Substitutions in an antibody against a NifU domain protein

The target is a NIF system FeS cluster assembly NifU C-terminal domain-containing protein from Bacteroidota.

Target sequence, whose residues carry no chain prefix below: MDKVEIREKVEKALEEIRPYLMNDGGNLSLISIDEDLTVNIRLEGNCVGCRINHMTMKLGVEETIRKYVPHIKGVVSVE

Starting antibody Fv, with heavy (HC) and light (LC) chains each numbered sequentially: VH: QVQLVQSGAEVKKPGSSVKVSCKASGYTSTRIVIHWVRQAPGQGLEWMGWINDEEGEIQYNEKFKGRVTITADKSTSTAYMELSSLRSEDTAVYYCARLQVFRFYWGQGTTVTVSS VL: DIQMTQSPSSLSASVGDRVTITCKASQNIGKWLAWYQQKPGKAPKSLISSASILQSGVPSRFSGSGSGTDFTLTISSLQPEDFATYFCQQLDNNRLTFGQGTKVEIK

Backbone model:
Amino acid sequence: MDKVEIREKVEKALEEIRPYLMNDGGNLSLISIDEDLTVNIRLEGNCVGCRINHMTMKLGVEETIRKYVPHIKGVVSVE
Amino acid sequence: QVQLVQSGAEVKKPGSSVKVSCKASGYTSTRIVIHWVRQAPGQGLEWMGWINDEEGEIQYNEKFKGRVTITADKSTSTAYMELSSLRSEDTAVYYCARLQVFRFYWGQGTTVTVSS
Amino acid sequence: DIQMTQSPSSLSASVGDRVTITCKASQNIGKWLAWYQQKPGKAPKSLISSASILQSGVPSRFSGSGSGTDFTLTISSLQPEDFATYFCQQLDNNRLTFGQGTKVEIK
């Protein structure tokens, strides 16, 4: 799977996630995908339930991306 | 689509142990992140613990005082819950559950009956 | 642990009735609350996640609202297949806790 295909699939996964953030004013964006397949995202907006270290949030995002790109190393939230 | 298939019903005597399996299929991730929850007849749901095998994290509900052991076998995509020193009040349906897209998917449940 | 308190414990209703079930958390959980339907002998079925997000395949007569500590599940027009037990679950942390359930029975 090449880098363009990986990025497209990650973006598709993020679209599935957005409704869960946007219902309370949050959002997210893809910042980068590292060579080791660490996916870097940014949580955005006024999100009451969005906590960077919240386990359900982290697992919910990671498992959704792995639905499309199973071999990612993980997801990191950048400031 | 995610499926969690659990082992079959068990009848056990007090003081023995039971080990319930939960096999994940229908998704491409090899990571095992499984919660165990039980429901006694006519009662609510009670969390027993969880495992995240990639992060090496295991947590238990202290109510069970070390009687619960949760393990995972990545090669078979299977999680296990073992409950030791069984008592009649451990009679329940035992569920495994996995978080995905901010909701839980549940196994079909395993009935464990503890009787004299 | 986060205590989840549901009200009522049971109710009787007729087909076509509007049903409201409430759930109260012992601390602020944001919108990290799910609602489930459970029929006898079956595993719980997800209805609503993140307080208000209707799950795929769930009829639009189901809706959820609330944030913080107070949450509501509403069934706008009860159907025969809706007679079941409903419960809430907090998703704010990994030490899962559940409401005690609300049994919806036919009048």

All structures and outcomes here are computed predictions, untested by experiment.

1. Is the LC D92L version predicted to bind better than the starting design, our first reference? Yes, and it becomes the reference. In the third LC binding loop, the aspartate hydrogen-bonded to His54. Leucine instead lies against Val48 and Ile52, while its backbone bonds to Thr56. This nonpolar patch probably suits a hydrocarbon side chain better than a charged one.

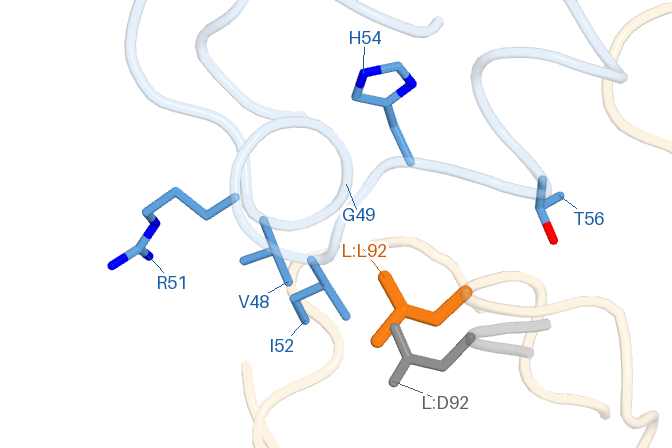
LC D92L near Val48, Ile52, His54 and Thr56, with the old side chain gray, the new one orange and the target's residues blue. In every panel, a dashed line is a polar contact in that particular model; some don't hold up in repeat predictions, and the text doesn't count them.

2. Does the HC S29E variant still hold onto the target as well in the model? No, it holds on less well. The serine, in the first HC loop, only grazed Arg66 and Pro70, and glutamate finds no lasting partner. HC Arg31 also loses its salt bridge to Glu63, so the added charge may unsettle its neighbors.

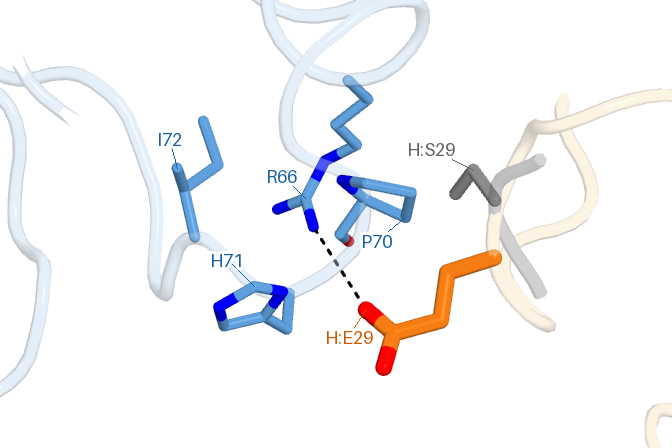
HC S29E near Arg66 and Pro70.

3. Should we expect HC F102S to leave binding intact, or change it? Expect a large change for the worse. From the third HC loop, the phenylalanine nestled among Ile17, Tyr20, Met57 and Gly60. With serine, the model cannot place the antibody reliably. The ring appears to be an anchor that a small polar group cannot replace.

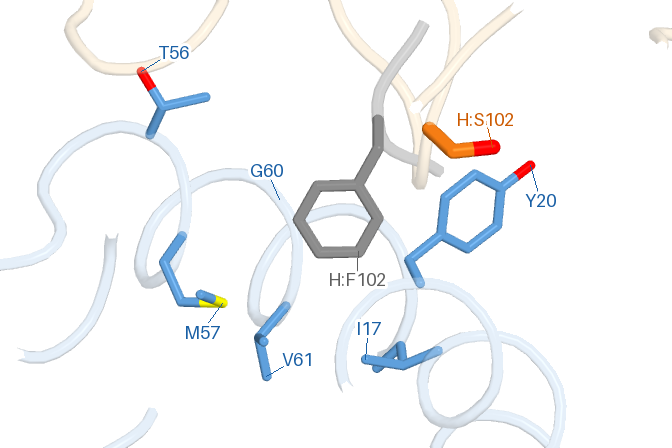
HC F102S overlaid on the reference pose, near Ile17, Tyr20, Met57 and Gly60.

4. Would HC V101I with LC W32N/S52G/N94F help or hurt the predicted interaction? It would hurt badly. No dependable binding arrangement emerges, so the new contacts are unknown. LC Trp32 had covered Tyr20, Leu21, Asp24 and Met57, making the loss of its broad ring a plausible cause, though the four substitutions cannot be separated.

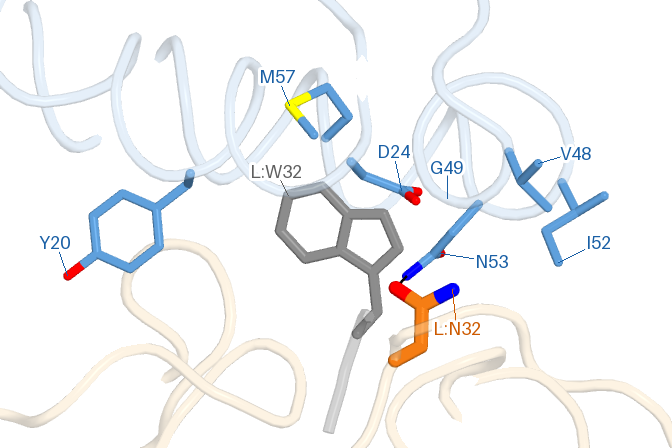
LC W32N near Tyr20, Asp24 and Met57.

5. Is the version with HC L99F and LC L92V/N94L a better predicted binder than the reference? Yes, and all three are carried forward. HC Phe99 keeps the leucine's contacts with Thr56 and Leu59 and adds Gly60. LC Val92 meets Arg51 and forms a backbone-to-backbone hydrogen bond with Asn53. LC Leu94 trades a hydrogen bond to Thr56 for contact with Met55, Thr56 and Leu59. Together they seem to cover this largely nonpolar helix face more fully.

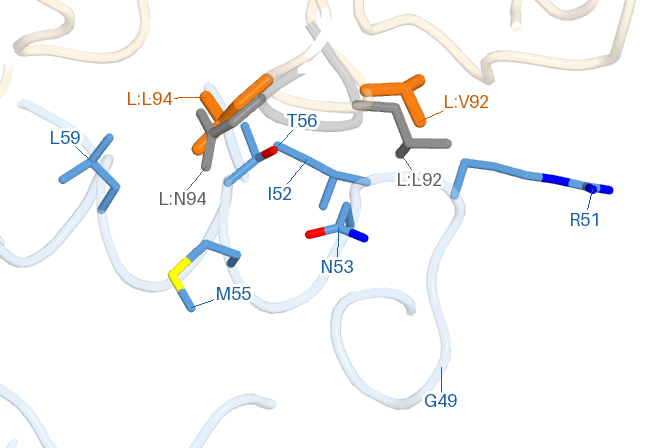
LC L92V/N94L near Arg51, Asn53, Met55, Thr56 and Leu59.

6. Does the HC V33F variant keep its modelled hold on the target? Yes, and it holds even better, becoming the reference. Both side chains touch Leu59, but the larger ring may fill the space beside it more snugly. HC Trp50 also gains contact with Met55.

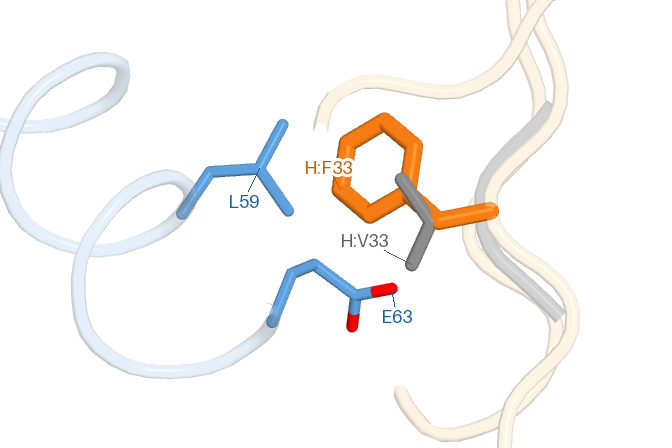
HC V33F near Leu59 and Glu63.

7. Should we expect HC V101I to preserve binding, or alter it? The prediction is a change for the worse. Isoleucine retains valine's contacts with Glu16 and Tyr20 and its backbone bond to Thr64, and now rests against Thr64 too. These contacts do not explain the decline.

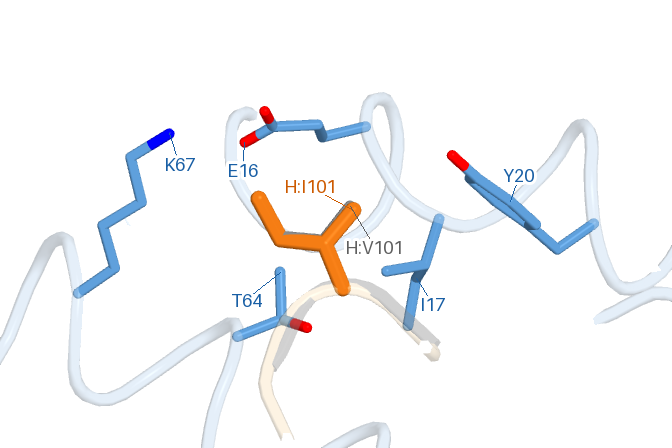
HC V101I near Glu16, Tyr20 and Thr64.

8. Would HC Q100F/V101I with LC I29L help or hurt? It is predicted to hurt. HC Phe100 stays against Glu63 and Lys67 but lacks glutamine's hydrogen bond to the Glu63 backbone. HC Ile101 loses Tyr20 and Thr64 while gaining Lys67, and LC position 29 only brushes Arg51 either way. Since HC V101I fared worse alone, the other two need not be responsible.

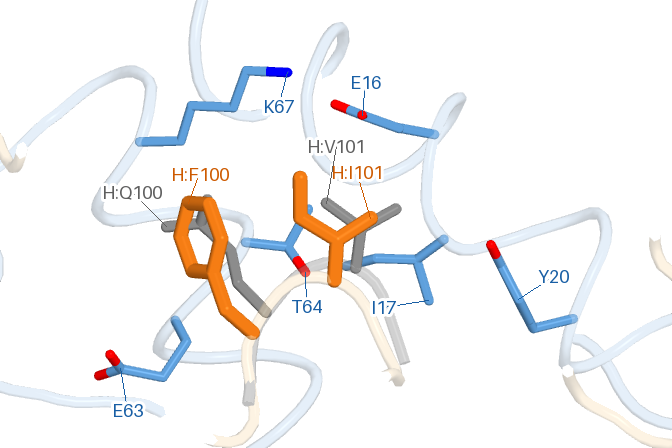
HC Q100F/V101I near Glu16, Tyr20, Glu63, Thr64 and Lys67.

9. Is the version with HC F33I and LC K31H/W32M/L94M computed to be a better binder? No, it is a much poorer one. HC Ile33 adds contact with Glu63, and LC His31 adds hydrogen bonds to Asn23 and Asp24. However, LC Met32 scarcely reaches Asp24, whereas tryptophan bonded to it and touched Leu21 and Ile52. LC Met94 also loses Met55. The added bonds apparently cannot make up for the lost nonpolar contact.

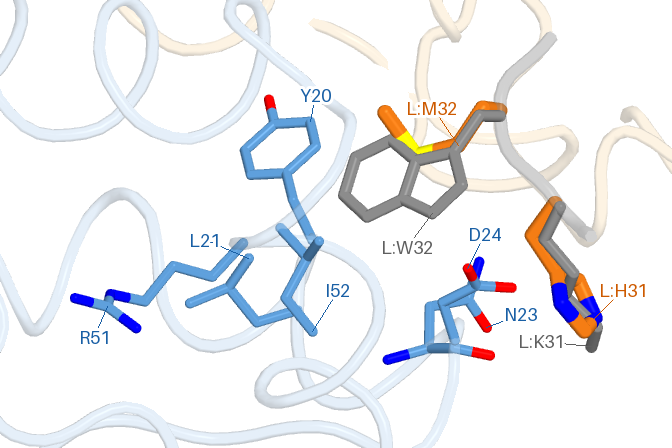
LC K31H/W32M near Leu21, Asn23, Asp24 and Ile52.

10. Does the HC E54Y variant still grip the target as well in the model? Yes, about as well, and the reference stays. In the second HC loop, a salt bridge to Arg66 gives way to tyrosine lying against that arginine. HC Arg31 loses its bridges to Glu62 and Glu63, but also its unfavorable closeness to Arg66. The gains and losses may cancel.

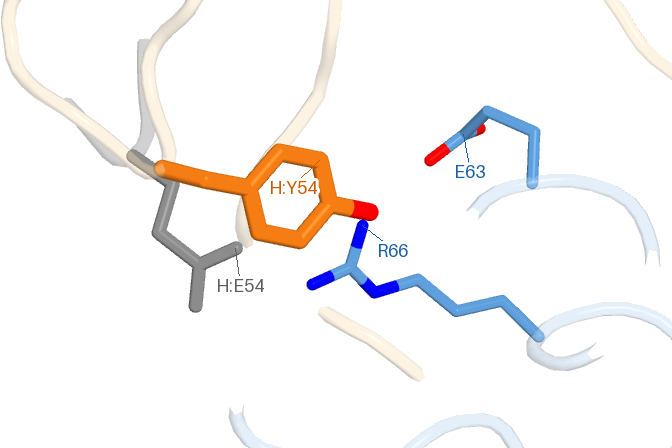
HC E54Y near Glu63 and Arg66.

11. Should we expect binding to stay the same with HC T30D/F33Y/F99L, or change? Expect it to become far worse. HC Asp30 gives up threonine's hydrogen bonds to Arg66 and Pro70, while HC Tyr33 keeps Leu59 and adds Glu63. HC Leu99 only skims the helix where phenylalanine sat against Thr56, Leu59 and Gly60. That looser fit may contribute, but no substitution is isolated.

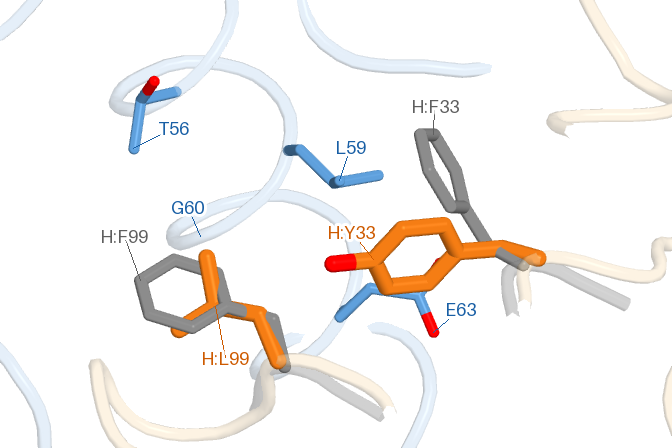
HC F33Y/F99L near Thr56, Leu59, Gly60 and Glu63.

12. Would HC T28N/T30D/R98K/Q100F help or hurt the modelled interaction? It would help, and this becomes the reference. Where threonine hardly reached Pro70, HC Asn28 touches Pro70 and Lys67 and bonds to the Lys67 backbone. HC Lys98 preserves the salt bridge to Glu63, HC Phe100 lies along Glu63 and Lys67, and HC Asp30 has no regular partner. HC T30D and Q100F both appeared in poorer variants, so a failed combination does not rule out each member.

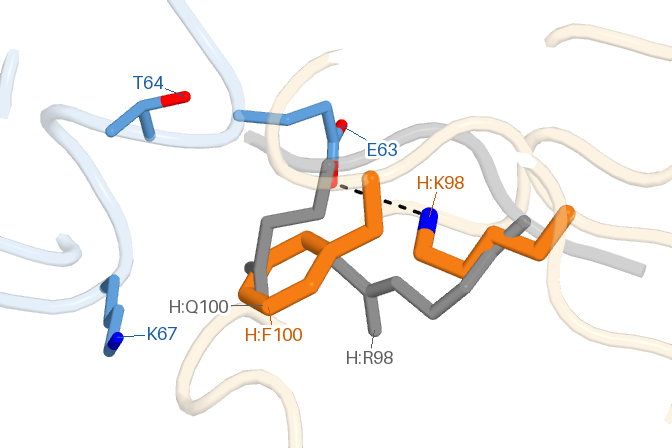
HC R98K/Q100F near Glu63, Thr64 and Lys67.

13. Is the version with HC N28T/F99L and LC V92Y predicted to outdo the reference? No, it is far poorer. HC Thr28 bonds to the backbone of Arg66 and Lys67 but no longer rests on Lys67 or Pro70. HC Leu99 retains only Leu59, while LC Tyr92 keeps valine's contacts and also lies against Asn53. As in trial 11, thinner coverage at HC position 99 accompanies a large decline, without proving the cause.

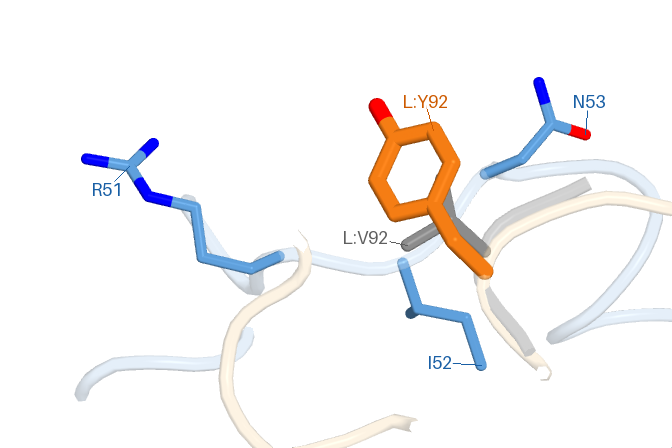
LC V92Y near Arg51, Ile52 and Asn53.

14. Does the LC L94T variant hold on as well as before? No, its predicted hold is weaker. Leucine spanned Met55, Thr56 and Leu59, whereas threonine reaches only Met55. The shorter, more polar side chain probably leaves part of this patch uncovered.

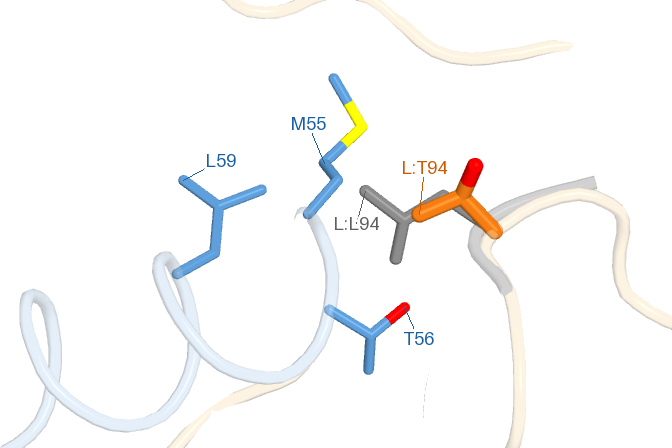
LC L94T near Met55, Thr56 and Leu59.

15. Should we expect HC V101A with LC V92L/L94I to leave binding intact, or change it? Expect a large change for the worse. The antibody shifts on the target, and HC Ala101 makes only faint contact where valine met Glu16 and Thr64. LC Leu92 loses Arg51 and Ile52, and LC Ile94 touches only Met55. Leucine at LC position 92 helped in trial 1, so shape and surroundings seem to matter alongside hydrophobicity.

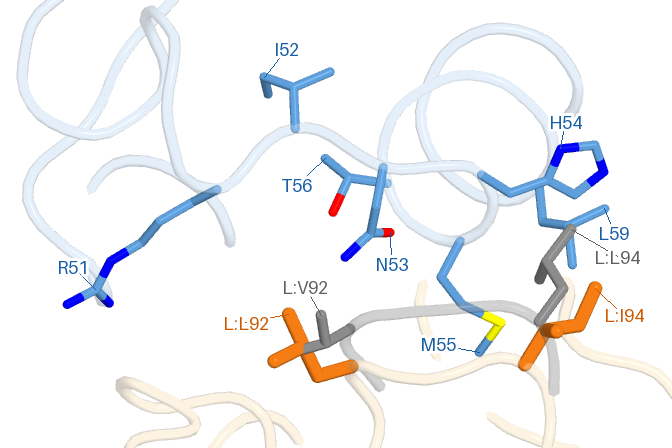
LC V92L/L94I near Arg51, Ile52, Met55, Thr56 and Leu59.

The best design comes from trial 12 and carries HC T28N/T30D/V33F/R98K/L99F/Q100F and LC D92V/N94L. It is predicted to bind far better than the start, with a confidently modelled interface.

Final sequence: VH: QVQLVQSGAEVKKPGSSVKVSCKASGYNSDRIFIHWVRQAPGQGLEWMGWINDEEGEIQYNEKFKGRVTITADKSTSTAYMELSSLRSEDTAVYYCAKFFVFRFYWGQGTTVTVSS VL: DIQMTQSPSSLSASVGDRVTITCKASQNIGKWLAWYQQKPGKAPKSLISSASILQSGVPSRFSGSGSGTDFTLTISSLQPEDFATYFCQQLVNLRLTFGQGTKVEIK

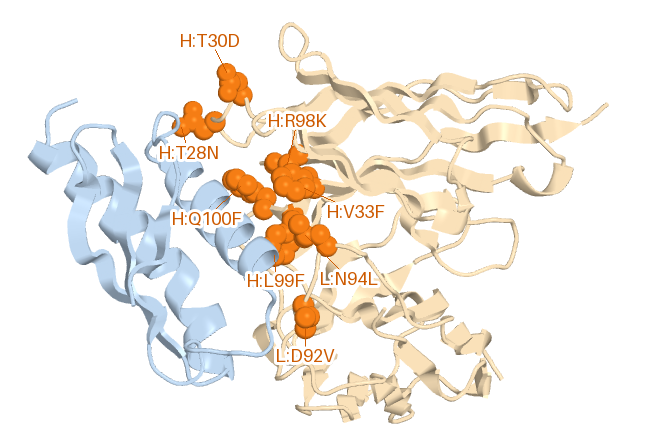
The final complex, with the target pale blue, the antibody pale orange and side chains that differ from the start as orange spheres.

The predictions favor broad nonpolar coverage of the target's helices. That means phenylalanine at HC 102 among Ile17, Tyr20 and Met57, phenylalanine at HC 33 and leucine at LC 94 beside Leu59, and a compact nonpolar residue at LC 92 near Ile52. Phenylalanine at HC 99 and tryptophan at LC 32 also look important, though both were changed only in combinations. At the polar edge, the best design pairs HC Arg31 and Lys98 with Glu63 and places HC Asn28 by Lys67, while HC 54 accepts glutamate or tyrosine.

The predictions argue against shrinking the aromatic anchors, placing glutamate at HC 29 or threonine at LC 94, and enlarging HC Val101 to isoleucine, even when that adds contact.